User: The target is a YcfA-like protein from Chloroflexota.

Target sequence: MATHDKLIAKWRNNPRDVRFEEIDRVLLRVGFTKRQRGTSHAVYTKDAYRLTIPFRQPHILPVYVRQVLQVLDELQELRDEE

Starting minibinder: HELTEEEKLFEAQDRALEEYLDGILQIAAEILQRIQDAIDEEARRNGLSPAEYKRKMRIVLLIISILVEIIDYIIEAAKRAHQ

The predicted pose of the binder on its target:
């Protein structure tokens, strides 16, 4: 069982308590490539998926967390269909 | 020393634009978050089919996605215009 599954479960339970660093770590481990656009955004790409996340402290807004979760769910569905 | 006064002005203008647009995006994201909360409440109180729930949530996520891309594009276009 991968440690990022526990983080993803935590995010589903409380999307208001998610740090940017947690999002960054999980996306990179899943295989996204990161780049910065200006000083205020991180852009993550993997295949046809793109996520642009504004830096925010102390927590990322929940709407962005849910966007990440939707993409991760879609990636998992693709893997399950193989 | 290498920056002219004109170049310093352009850099300050670019920072101000980015801060302004980030402020607008933050407000829009908070409004969209309240819309997601309302969708959750409707599902809890009155029920929504799983398909209808996913559709409503995907619309909100699409909107924020488009806004972020538009704002990113505007910021980059302003920087190129000062080149």
């Amino acid at each position: 069982m991968a440690t990022h599954d526990k983080l993803i479960a935590k995010w589903r339970n409380n999307p208001r308590d998610v740090r940017f660093e947690e999002i960054d770590r999980v996306l990179l481990r899943v295989g996204f490539t990161k780049r910065q656009r200006g000083t205020s955004h991180a852009v993550y790409t993997k295949d046809a998926y793109r996520l642009t996340i504004p830096f925010r402290q102390p927590h990322i807004l929940p709407v962005y967390v849910r966007q990440v979760l939707q993409v991760l769910d879609e990636l998992q569905e693709l893997r399950d269909e193989e | 020393h290498e920056l002219t006064e004109e170049e310093k002005l352009f850099e300050a203008q670019d920072r101000a634009l980015e801060e302004y647009l980030d402020g607008i995006l933050q407000i829009a994201a908070e409004i969209l978050q309240r819309i997601q909360d309302a969708i959750d409440e409707e599902a809890r109180r009155n029920g929504l089919s799983p398909a209808e729930y996913k559709r409503k949530m995907r619309i909100v996520l699409l909107i924020i996605s488009i806004l972020v891309e538009i704002i990113d594009y505007i910021i980059e276009a302003a920087k190129r215009a000062h080149q």

Reply: All structures and binding effects here are computed predictions, not measurements.

User: Is E30→D with D37→A harmful or helpful to the starting binder?

Reply: Harmful, by prediction. On the binder's first helix, E30 only grazes target L61, while D37 forms a salt bridge with target R16. Alanine cannot keep that bridge, a plausible cause, but the design has no reliable pose and the mutations come together.

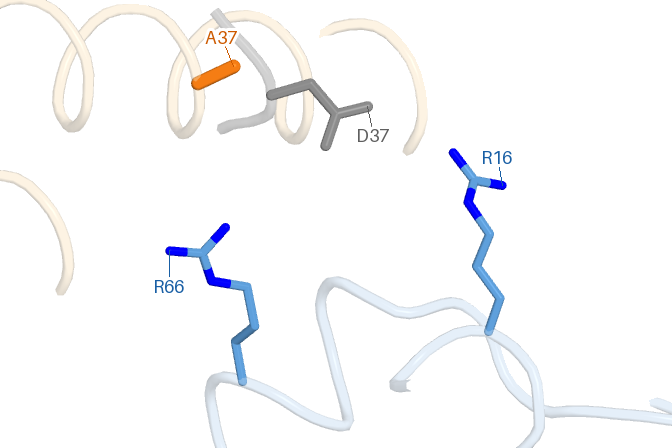
D37→A near target R16 and R66, with the old side chain gray, the new one orange and target residues blue. In every panel, a dashed line is a polar contact in that particular model; the text counts only contacts that most of the models share.

User: In which direction does D72→T push binding?

Reply: Downward, in the model. D72, on the second helix, pairs with target R37. The mutant cannot be placed confidently, but neutral threonine presumably gives up that attraction.

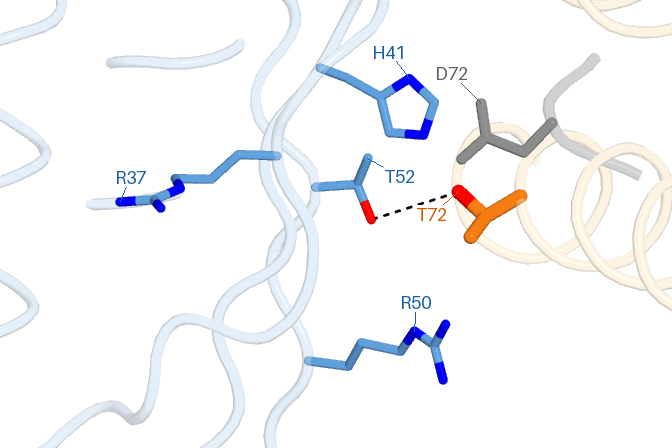
D72→T near target R37, H41, R50 and T52.

User: Any binding benefit from E18→Q with Q33→L?

Reply: None; the pair is a predicted liability. E18 hydrogen-bonds to target S40, while Q33 rests on target P62 and bonds to the backbone of target V63. Leucine's side chain cannot make that bond, though with two changes and an uncertain pose, the cause stays open.

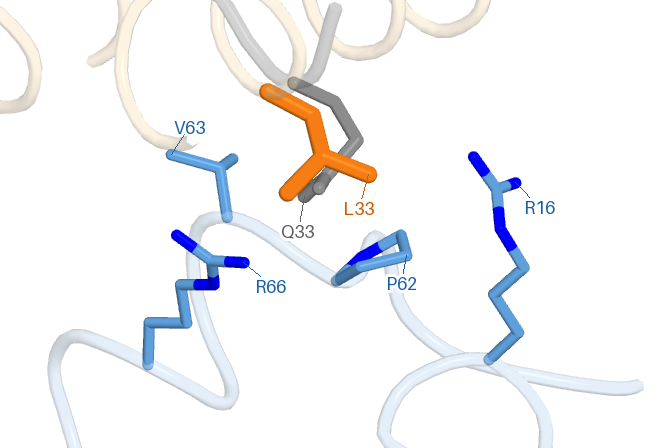
Q33→L near target R16, P62, V63 and R66.

User: Does I64→V hurt or help?

Reply: It is predicted to hurt. I64 lies against target V63 and Y64. No dependable pose emerges, but valine, one carbon smaller, probably fills this hydrophobic patch less well.

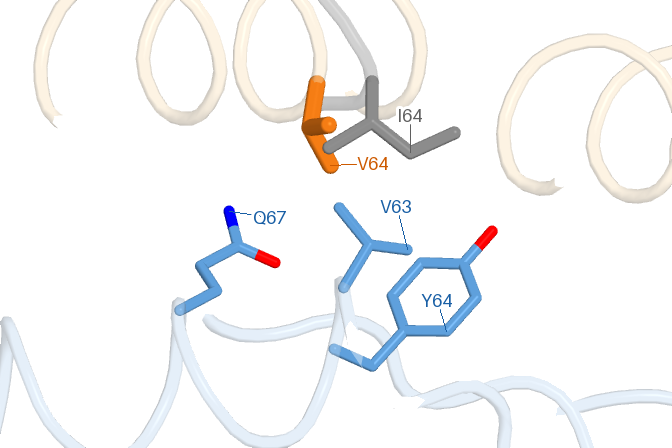
I64→V near target V63, Y64 and Q67.

User: Which way does E69→N move binding?

Reply: Sharply upward in the prediction, making this design the baseline. E69 has no consistent partner, and N69 only brushes target R50, so direct contacts do not explain the gain.

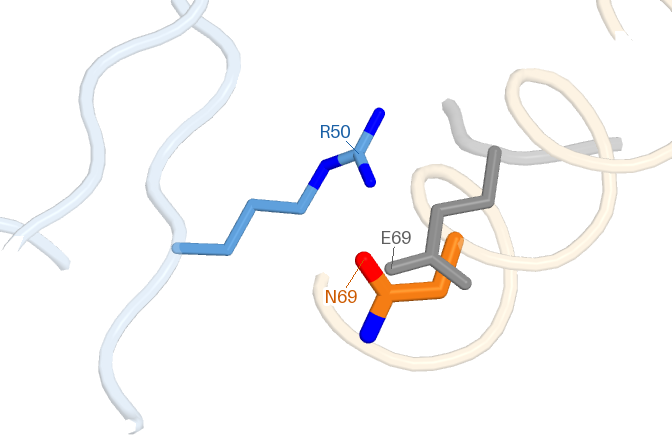
E69→N near target R50.

User: Is anything gained from D40→A with V68→K?

Reply: No, predicted binding falls steeply, with no trustworthy pose. In the baseline, D40 pairs with target R66 and V68 sits against target T52. Removing an acid and adding a lysine could both be costly opposite this arginine-rich surface.

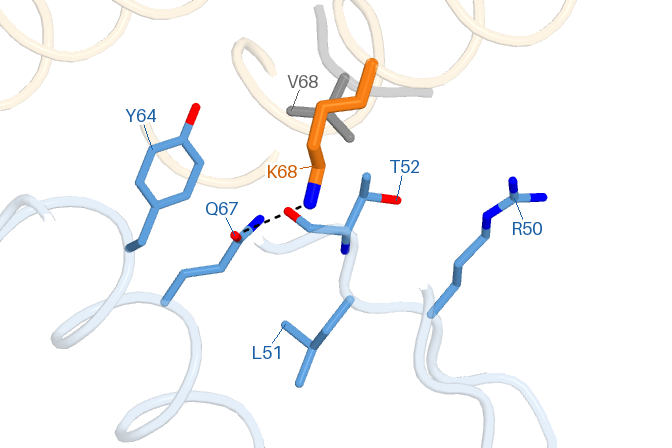
V68→K near target R50, T52, Y64 and Q67.

User: Is Q33→Y with D40→Y harmful or helpful?

Reply: Neither, the model suggests, so the baseline stays. Y33 loses glutamine's bond to the target V63 backbone but spreads over target P15, R16, P62, V63 and R66, hydrogen-bonding to the last. Y40 gives up the bridge to target R66. The binder also shifts, its D22 trading target R37 for R56, so gains and losses may cancel.

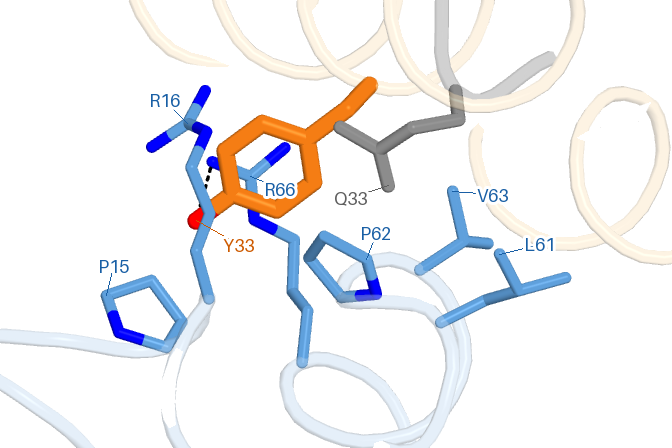
Q33→Y near target P15, R16, P62, V63 and R66.

User: Where does L9→R push binding?

Reply: Nowhere; predicted binding stays put, and the mutation is not kept. Neither residue makes lasting contact with the target.

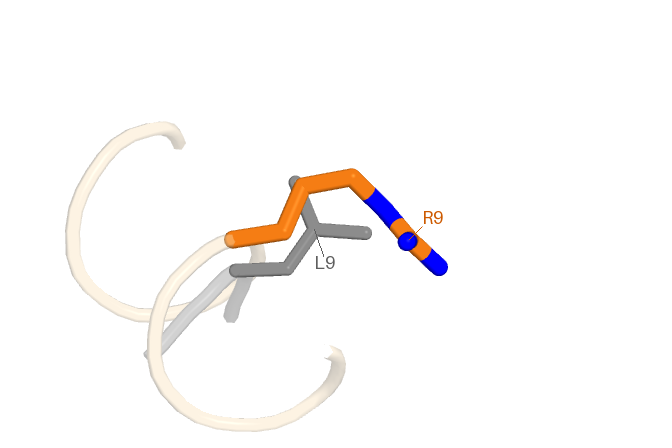
L9→R, with no target residue close enough to draw.

User: Any benefit from E76→R?

Reply: None; it is a large predicted liability. E76 bridges target R35 and R50. The mutant's placement is uncertain, but reversing the charge likely turns attraction into repulsion.

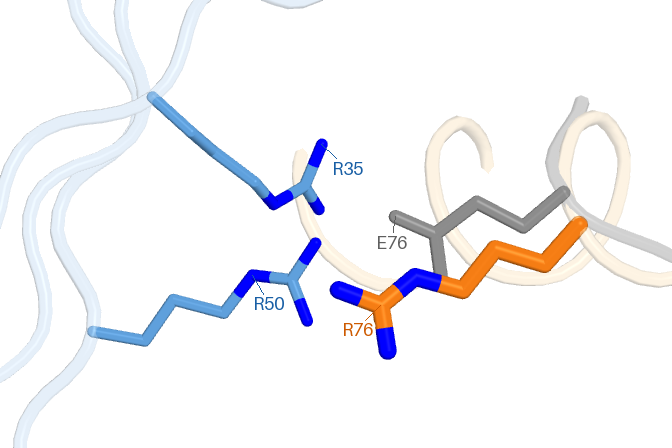
E76→R laid onto the earlier design's pose, near target R35 and R50.

User: Does Q33→Y with L61→S help or harm?

Reply: It harms predicted binding. Y33 again covers the patch around target P62, and the pose again shifts. Binder L61 lies across target R66, Q67 and Q70, whereas serine reaches only Q67, hydrogen-bonding to it. Since Y33 is tolerated alongside Y40, the lost leucine packing is the likelier cause.

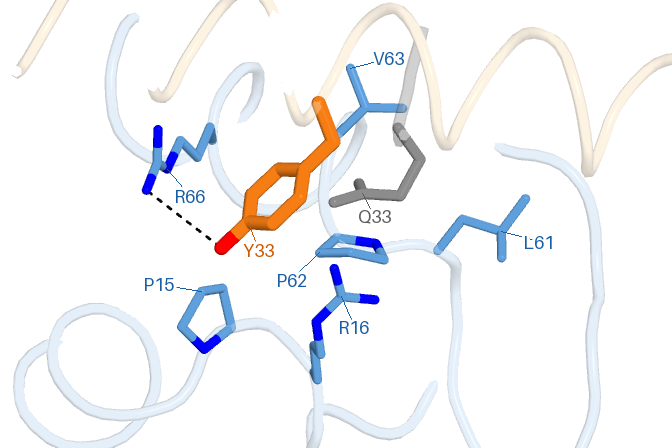
Q33→Y near target P15, R16, P62, V63 and R66.

User: In which direction do I64→L and V68→Q push binding?

Reply: Strongly upward, by prediction, and both enter the baseline. L64 keeps isoleucine's contacts with target V63 and Y64 and adds target Q67. Q68 touches target T52 as valine does, but also hydrogen-bonds to its backbone and to target Q67. Binder E18 loses its bonds to target R37 and G38. Broader packing, the amide's new bonds, or both may outweigh that loss.

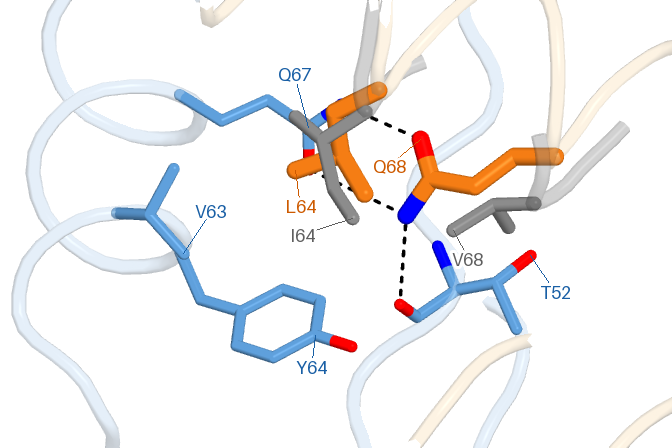
I64→L and V68→Q near target T52, V63, Y64 and Q67.

User: Does binding benefit from E30→L?

Reply: No benefit and no harm are predicted, so E30 stays. Leucine settles against target L61, which glutamate only skims, but binder Q33 loses its packing against target V63, perhaps offsetting the gain.

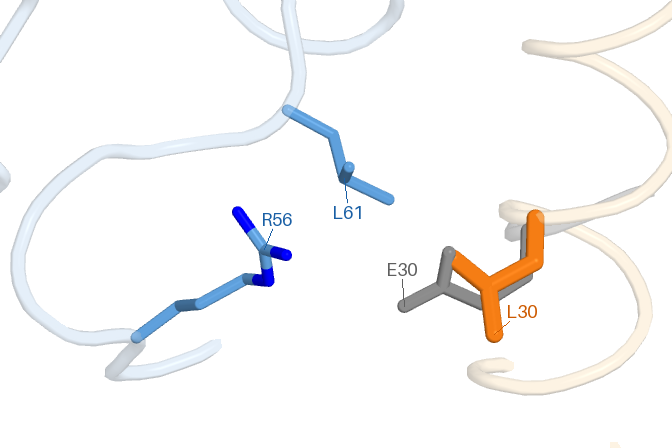
E30→L near target R56 and L61.

User: Is Q36→M with D37→N harmful or helpful?

Reply: Harmful, according to the model. M36 lies against target P62, V63 and R66 but lacks glutamine's hydrogen bond to R66. N37 reduces the salt bridge with target R16 to a glancing touch. Both designs lacking D37 fare worse, suggesting its charge matters, though neither isolates it.

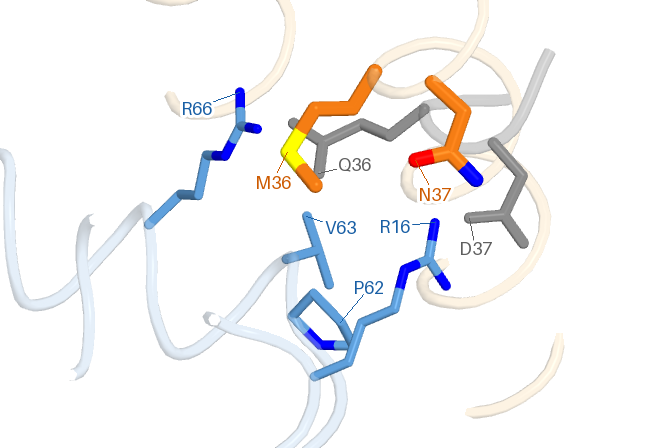
Q36→M and D37→N near target R16, P62, V63 and R66.

User: Which way does N69→R take binding?

Reply: Predicted binding holds level, and N69 stays. Arginine loses the faint contact with target R50, and binder E76 loses its bridge to target R35. With asparagine and arginine comparable, the earlier gain may come from removing glutamate.

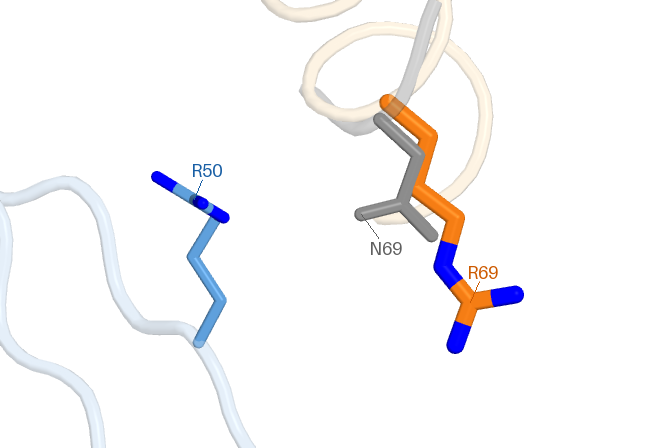
N69→R near target R50.

User: Any binding benefit from L9→E with Q26→D?

Reply: Yes, a predicted benefit, and both join the baseline. Q26 simply rests against target H41, whereas D26 hydrogen-bonds to it, a natural role for a carboxylate. Binder L25 also gains contact with target T52, and binder D72 a bridge to target R35. Position 9 still has no steady partner, so D26 seems the likelier contributor, though added negative charge from either could help.

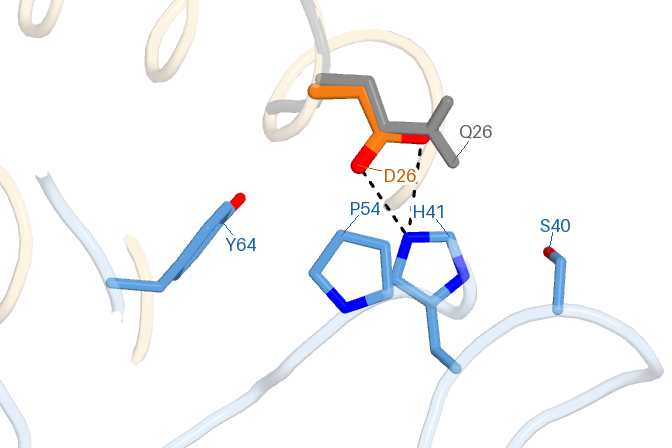
Q26→D near target S40, H41, P54 and Y64.

User: Is D22→Y with Q68→L helpful or harmful?

Reply: Very harmful, in the prediction. Y22 lies against target R37, H41 and T52 but forfeits aspartate's salt bridge to R37. L68 touches target T52 without glutamine's hydrogen bonds to that backbone and to target Q67. Packing seems a poor substitute for these polar links, although the two effects cannot be separated.

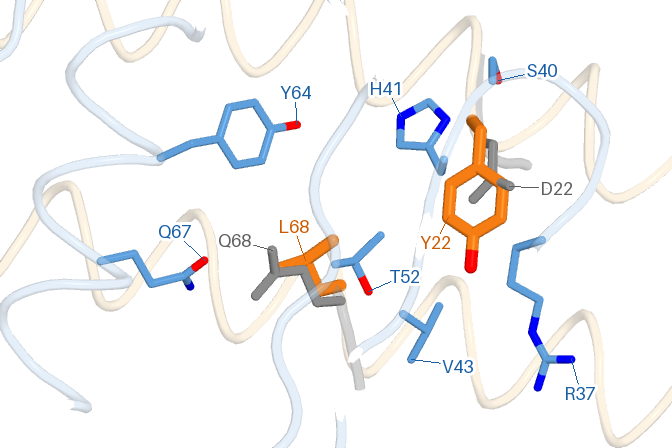
D22→Y and Q68→L near target R37, H41, T52 and Q67.

User: Which design ranks best overall?

Reply: The one carrying L9→E, Q26→D, I64→L, V68→Q and E69→N. It has a confidently modelled interface and is predicted to bind far better than the start.

Its sequence: HELTEEEKEFEAQDRALEEYLDGILDIAAEILQRIQDAIDEEARRNGLSPAEYKRKMRIVLLILSILQNIIDYIIEAAKRAHQ

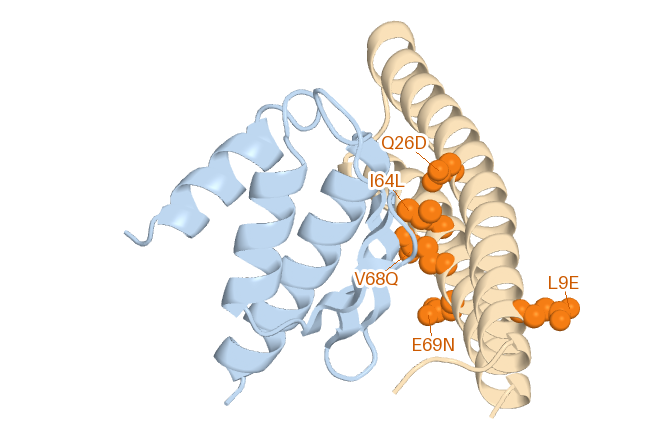
The final complex, with the target pale blue, the binder pale orange and side chains that differ from the start as orange spheres.

User: What does this target want from a binder?

Reply: The predictions favor acids facing its arginines: binder D22 at target R37, D37 at target R16, D40 at target R66, D72 among target R35, R37 and R50, and E76 at target R35. Single mutations support this most directly at binder positions 72 and 76.

They also favor leucine-sized hydrophobic side chains at binder positions 61 and 64, against the target helix spanning V63 to Q70. Around these belong hydrogen-bonding groups: binder D26 for target H41, Q33 for the target V63 backbone, Q36 for target R66, and Q68 for target Q67 and the T52 backbone.

On the binder, the predictions argue against glutamate at 69, a positive charge at 76 and possibly 68, and smaller side chains at 64 and probably 61. Above all, keep the salt bridges and hydrogen bonds, since no design that swaps these polar side chains for hydrophobic bulk improves predicted binding.